Engineer: Which surface of the target, a DUF4365 domain-containing protein from Micrococcales, does this 64-residue minibinder cover?
Target: MELYYFPMTGGAPTVLRGSPERGFNLMEQFQVGYINAIAAAAGCNIAGTPSIDEGIDLLLSHRSDQHVQTGAAYLELQLKSTTQFADLDTDYVSSNMRADRYREFISTNPSMDRIVVIMSLPSDPSEWLEATHDQLALRHCCYWVNLRGANSSTAERPTFRAQKTSIFDDVALCGIMQRIGQGGHP
Starting binder: MIIRVEIEGVGTVEVDLDEDDEDENPLYFFKVNGYDVVVSVLRDGDDITVDVAVWDKDGEVILN

The predicted pose of the binder on its target:
Amino acid sequence: MELYYFPMTGGAPTVLRGSPERGFNLMEQFQVGYINAIAAAAGCNIAGTPSIDEGIDLLLSHRSDQHVQTGAAYLELQLKSTTQFADLDTDYVSSNMRADRYREFISTNPSMDRIVVIMSLPSDPSEWLEATHDQLALRHCCYWVNLRGANSSTAERPTFRAQKTSIFDDVALCGIMQRIGQGGHP
Amino acid sequence: MIIRVEIEGVGTVEVDLDEDDEDENPLYFFKVNGYDVVVSVLRDGDDITVDVAVWDKDGEVILN
């Protein structure tokens, strides 16, 4: 019997990542980068400045001569990120928001169309990103949900979920903005 | 610390809070008798708020 083993000798370089006091703020920053790439690919302008104190609102606009409404279509995004679903075998991801924001998002008469975008990330930042000369992989995915018409809640931070079939990519964003530009909703 | 949540018609779940967790609003997911249960714990200093959301087998929200 002949045994083969592959000793793991020599060192991969130690990666000295920063040690932030609030690591979840970096999760939001990572998601903003992800959304910027999607918006660019969908031909959307970004008008909002990111906030990192609880969550981030972005305002997107989309112009097309195929829209029936005059002017740009506008969409507000509420960004949420979580590591708690990366290893779960579920059909959805969940998050929550302050009750006052939730009441705005469930309204059937909003001043502006709004969706929530939830990013599922690994808990270890070393797993967030992998670059090769061919591509950049960002782990794992963003999902979206329109809370229009959802049930009211008495919770301090109502819970909601996005289906994993509702991937937030450039094609989905184009479809959302097309529906808005035709006088519909996300 | 252990938080026990009894949900009428659904079941009981327990949350073991990690006192060293940096996340001030962790969510805990359970599947109980075919229901999906999310327990949200919000820590603000010494104050703890617990919210519960439940979806039934058909995906309809029955508590939030």

Analyst: It covers the target's strands around Tyr92 to Asn96 and Thr159 to Arg161, plus the loops leading into them. All structures and binding effects here are computed predictions, not measurements. Each mutant is compared with the parent, the best binder so far.

Engineer: What about glutamate in place of the binder's Asp36, with arginine in place of Asp51? Asp36 hydrogen-bonds to target Tyr92 and pairs with Arg161; Asp51 bonds to the target backbone at Glu156 and Arg157.

Analyst: The mutant ranks far lower and has no reliable placement. Arginine cannot accept hydrogen bonds as aspartate does, and glutamate reaches farther, so either could be responsible.

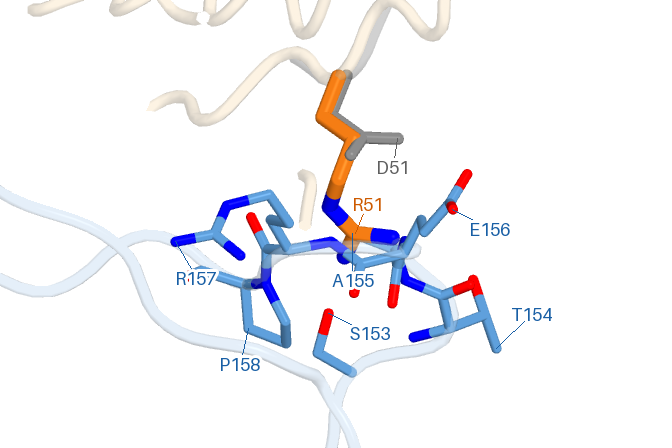
Arginine in place of Asp51, overlaid on the parent's pose near Glu156 and Arg157, with the old side chain gray, the new orange and the target blue. In every panel, a dashed line is a polar contact in that particular model; the text counts only contacts that most of the models share.

Engineer: And isoleucine in place of Phe29, with tyrosine in place of Asp36? Both strand residues touch target Tyr92, and Phe29 also meets Leu88 and Thr90.

Analyst: Predicted affinity falls sharply, leaving the docking uncertain. A ring and a salt bridge go together, so their effects can't be separated.

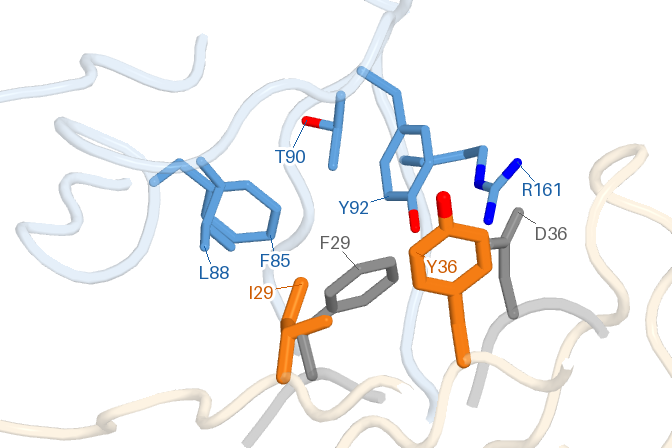
Isoleucine in place of Phe29 and tyrosine in place of Asp36, with target Leu88, Tyr92 and Arg161.

Engineer: Binder Leu42 rests against target Arg157, while the terminal Asn64 hydrogen-bonds to Ser153 and the Thr159 backbone. Suppose we put isoleucine in place of Leu42 and glutamine in place of Asn64?

Analyst: A large predicted loss, without a dependable pose. Both are conservative, but altered branching or a longer amide might spoil a close fit.

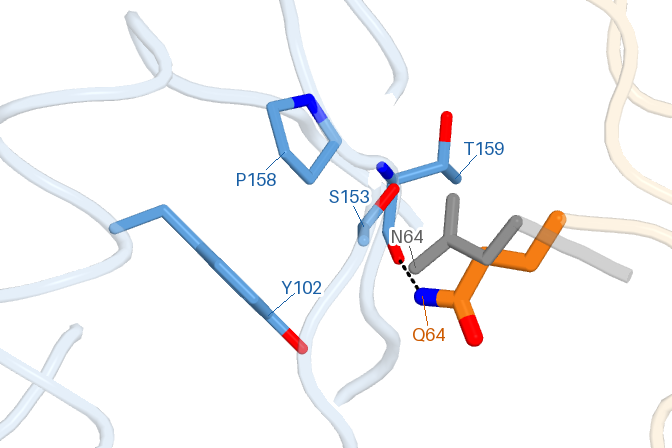
Glutamine in place of Asn64, near target Ser153 and Thr159.

Engineer: What about just aspartate in place of Asn64, at that same backbone contact?

Analyst: It ranks much lower, and its position is unresolved. Aspartate keeps the shape but adds charge and lacks the amide's hydrogen-bond donor, which the target backbone may need.

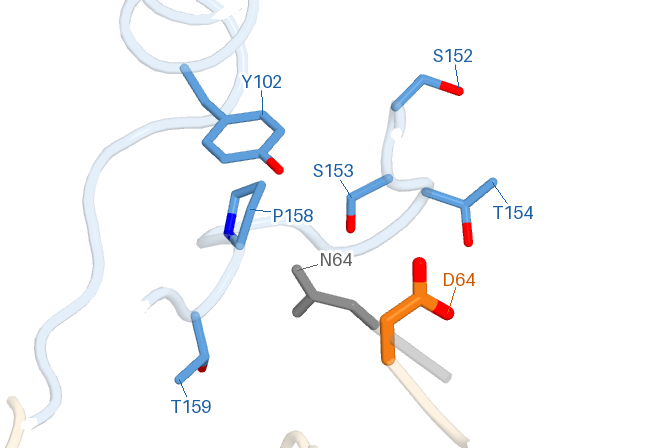
Aspartate in place of Asn64, beside target Ser153, Pro158 and Thr159.

Engineer: On a binder strand, Ser40 hydrogen-bonds to target Asn96. How does glutamate in place of Ser40 fare?

Analyst: Predicted affinity decreases greatly, and no trustworthy complex emerges. A long, charged side chain probably fits poorly where a small hydroxyl sat.

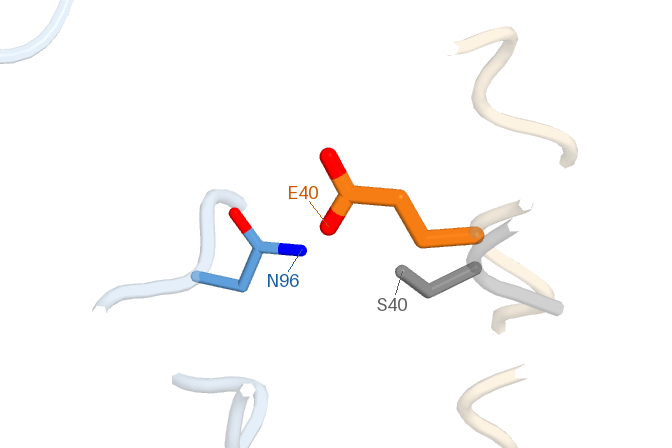
Glutamate in place of Ser40, overlaid on the parent's pose by target Asn96.

Engineer: And tryptophan in place of Asn64, the binder's link to target Ser153 and Thr159?

Analyst: That ranks far lower, with an uncertain binding mode. A bulky ring presumably can't reproduce the short amide's bonding geometry.

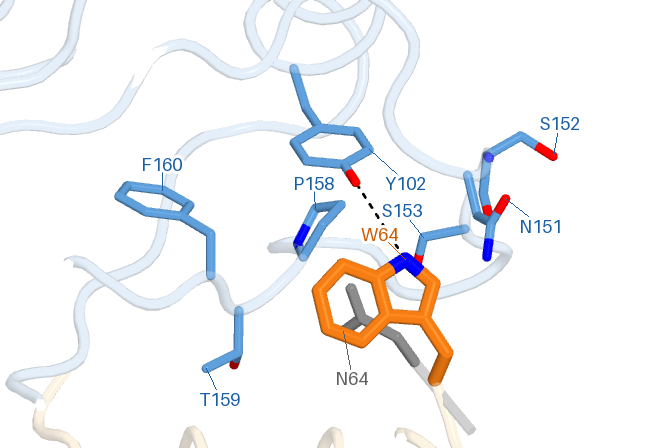
Tryptophan in place of Asn64, among target Tyr102, Ser153 and Thr159.

Engineer: Asn25, in a binder loop, hydrogen-bonds to target Asn96 and Arg157. What of aspartate in place of Asn25, plus isoleucine in place of Asn64 by Thr159?

Analyst: Predicted affinity falls, and the pose is unreliable. Each mutation removes an amide, so either may cost hydrogen bonds.

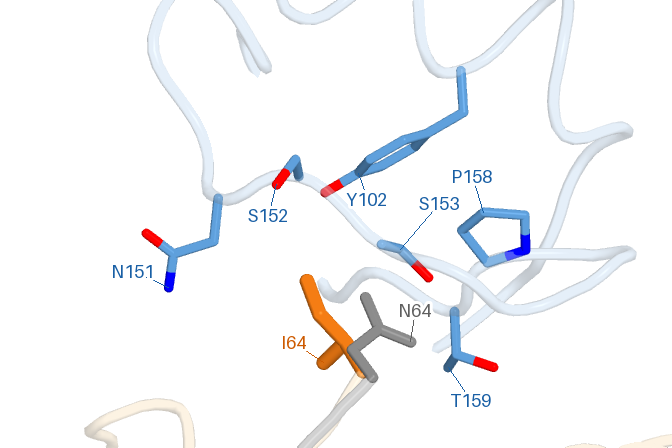
Isoleucine in place of Asn64, near target Ser153 and Thr159.

Engineer: Take tryptophan in place of Asp36 alone, where the binder meets target Tyr92 and Arg161.

Analyst: The predicted loss is large, with no clear docking. Tryptophan cannot form the salt bridge. Since the mutant containing glutamate also ranks lower, length may matter alongside charge, though that one has a second mutation.

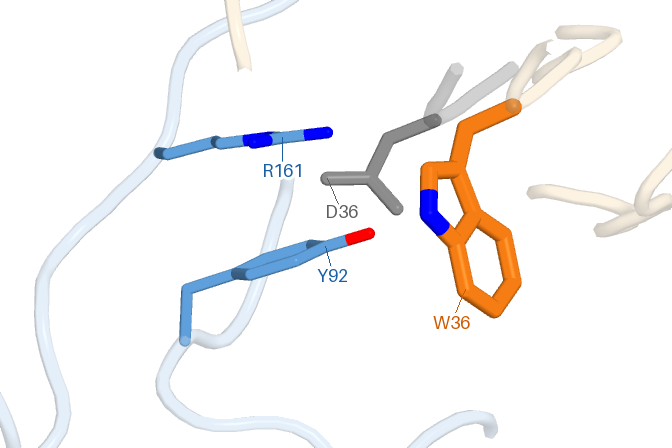
Tryptophan in place of Asp36, with target Tyr92 and Arg161.

Engineer: And tyrosine in place of Phe29, which lies against target Leu88, Thr90 and Tyr92?

Analyst: Predicted affinity rises sharply, and this becomes the parent. The ring keeps Leu88 and Thr90 but trades Tyr92 for Phe85. Binder Leu27 gains target Ser94 while losing its backbone bond to Gln84, binder Asp23 reaches target Phe24, and Asp36 stops packing against Tyr92. A more polar side chain may suit this loop, though no hydroxyl bond appears.

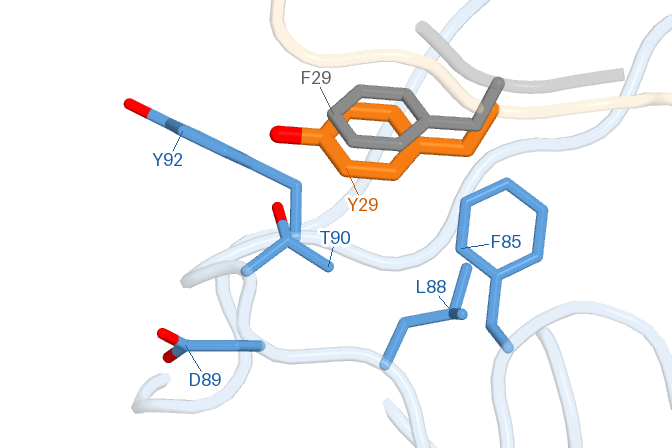
Tyrosine in place of Phe29, among target Phe85, Leu88, Thr90 and Tyr92.

Engineer: With Tyr29 kept, what does aspartate in place of Asn25 do by itself, beside target Asn96 and Arg157?

Analyst: The mutant ranks lower. Asp25 holds no lasting contact despite the nearby positive charge, suggesting that the neutral amide's bonding matters more.

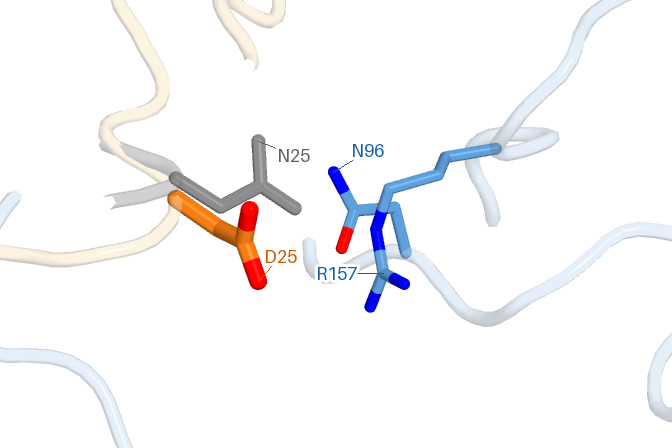
Aspartate in place of Asn25, near target Asn96 and Arg157.

Engineer: Binder Ala53 sits against target Thr159. What about proline in place of Ala53?

Analyst: A steep predicted loss, and the binder can't be placed with confidence. Proline lacks a backbone NH and likely distorts this strand.

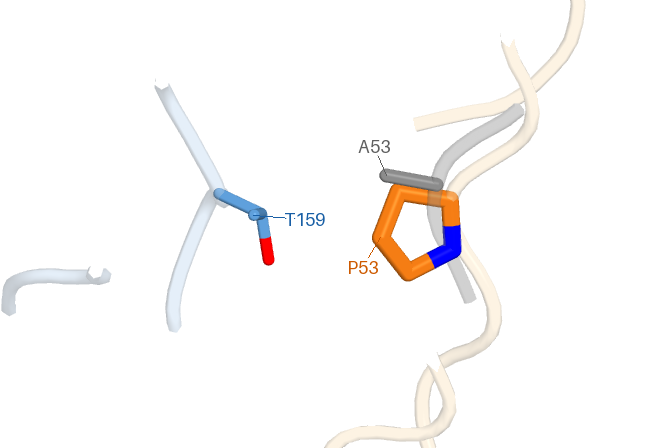
Proline in place of Ala53, beside target Thr159.

Engineer: And glutamate in place of Gly59, a binder loop residue that only grazes target Arg161?

Analyst: Predicted affinity decreases. Glu59 lands near the target's Asp91, so repulsion is a plausible cause. Binder Asn25 gains packing against Arg157, but Asp23 leaves target Phe24.

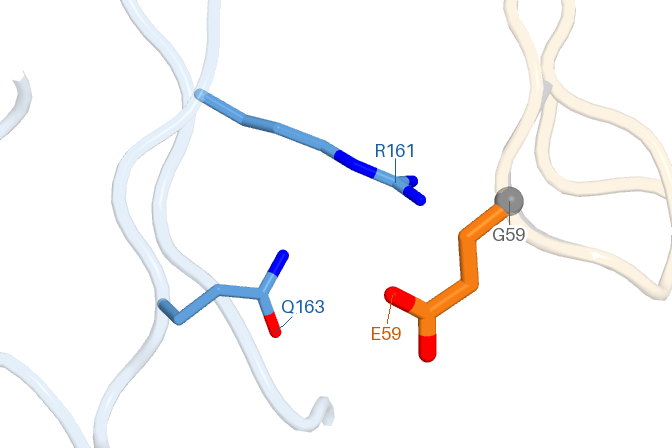
Glutamate in place of Gly59, with target Arg161 and Gln163.

Engineer: Consider tyrosine in place of Trp55, with phenylalanine in place of Glu60. Trp55 covers target Thr159 and Arg161 from a strand, while Glu60, in a loop, has no persistent partner.

Analyst: That ranks far lower. Tyr55 keeps Arg161 but loses Thr159, and Phe60 finds no partner. Contacts shift elsewhere, including a new salt bridge from binder Glu24 to target Arg22. The smaller ring is a likely cause, but it isn't tested alone.

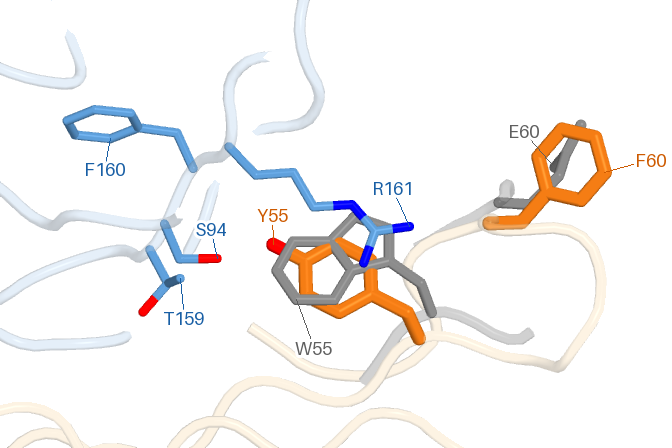
Tyrosine in place of Trp55 and phenylalanine in place of Glu60, near target Thr159 and Arg161.

Engineer: What about leucine in place of Glu22, in a binder loop that brushes target Gly23 and Phe24?

Analyst: Predicted affinity is essentially unchanged, and the parent stays. Leu22 makes no stable contact, so the position seems peripheral. Binder Asp23 and Leu42 lose their packing at little apparent cost.

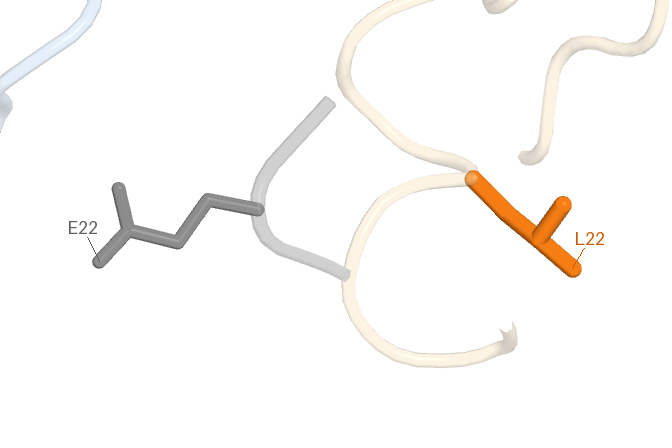
Leucine in place of Glu22, with the old binder overlaid on the new pose and no target residue close enough to draw.

Engineer: And threonine in place of Tyr29, which nestles against target Phe85, Leu88 and Thr90?

Analyst: It ranks about level, so tyrosine is kept. Thr29 merely skims target Asp87, which makes the ring look dispensable. Both residues carry a hydroxyl, but the contacts don't explain the tie.

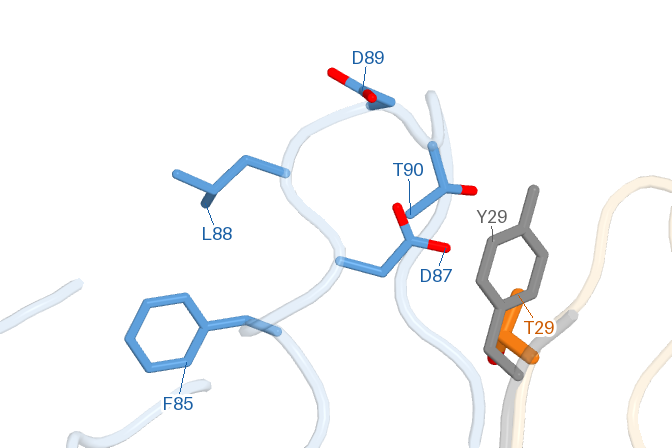
Threonine in place of Tyr29, near target Phe85, Asp87 and Leu88.

Engineer: What about isoleucine in place of Thr12, with glutamine in place of Val61? Thr12 is on a strand with no regular target contact; Val61, in a loop, touches target Asn151.

Analyst: A predicted gain, and both pass into the new parent. Gln61 bonds through its backbone to Asn151 and also bonds to the Thr159 backbone. Binder Leu27, Trp55 and Asn64 add packing against target Phe85, Phe160 and Ser153, respectively. Ile12 stays off the target, so glutamine is the likelier contributor, though neither is isolated.

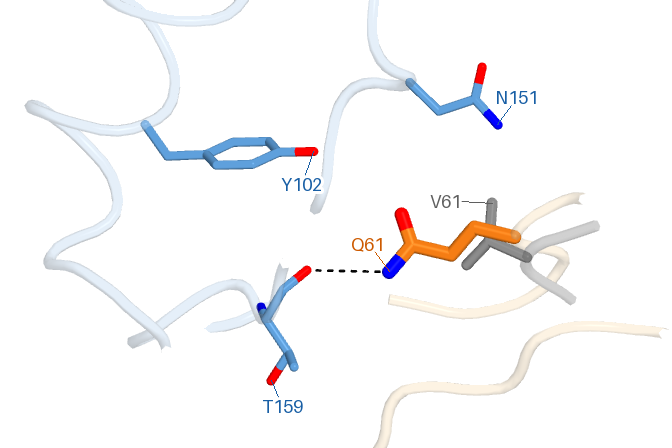
Glutamine in place of Val61, with target Tyr102, Asn151 and Thr159.

Engineer: On that parent, how does alanine in place of Tyr29 fare against target Phe85, Leu88 and Thr90?

Analyst: Predicted affinity falls. Ala29 touches only Phe85, binder Leu27 loses that residue, and Gln61 loses its bond to Asn151. Threonine's tolerance on the earlier parent argues against lost packing alone; alanine's missing hydroxyl or weaker strand preference may contribute.

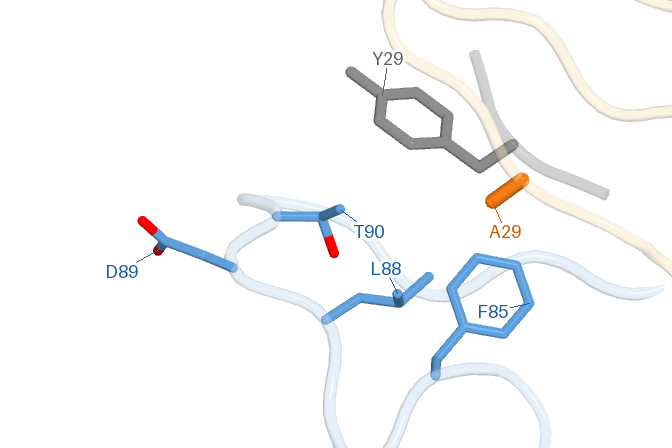
Alanine in place of Tyr29, near target Phe85, Leu88 and Thr90.

Engineer: Which design is best overall?

Analyst: The one carrying Ile12, Tyr29 and Gln61. It ranks far higher than the start, with a confidently predicted interface.
Final binder: MIIRVEIEGVGIVEVDLDEDDEDENPLYYFKVNGYDVVVSVLRDGDDITVDVAVWDKDGEQILN

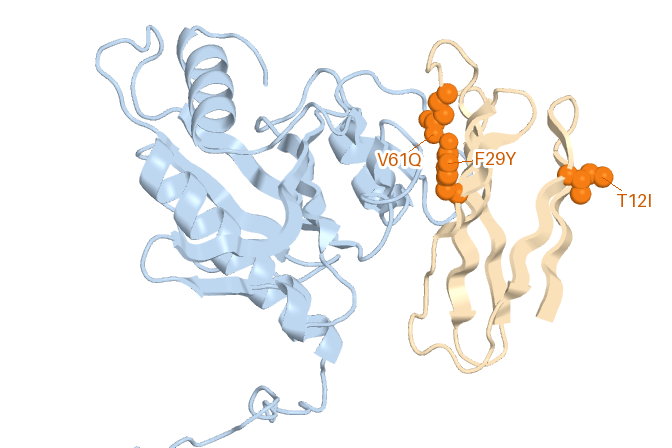
The final complex, with the target pale blue, the binder pale orange and the mutated side chains as orange spheres.

Engineer: So what does this target want from a binder?

Analyst: The predictions favor short polar side chains at binder positions facing its hydrogen-bonding groups: Asn25 and Ser40 at target Asn96, Asp36 at Arg161, and Asn64 at Ser153 and Thr159. Asp51 and Gln61 also engage the target backbone, though their evidence comes from paired mutations, as does the case for Trp55's broad ring over Thr159 to Arg161. At binder position 29, they favor tyrosine, with threonine comparable. Binder Leu27, Val38, Leu42 and Ala53 supply further packing.

They disfavor acids at binder positions 25, 40, 59 and 64, tryptophan at 36 or 64, alanine at 29, and proline in the strand at 53.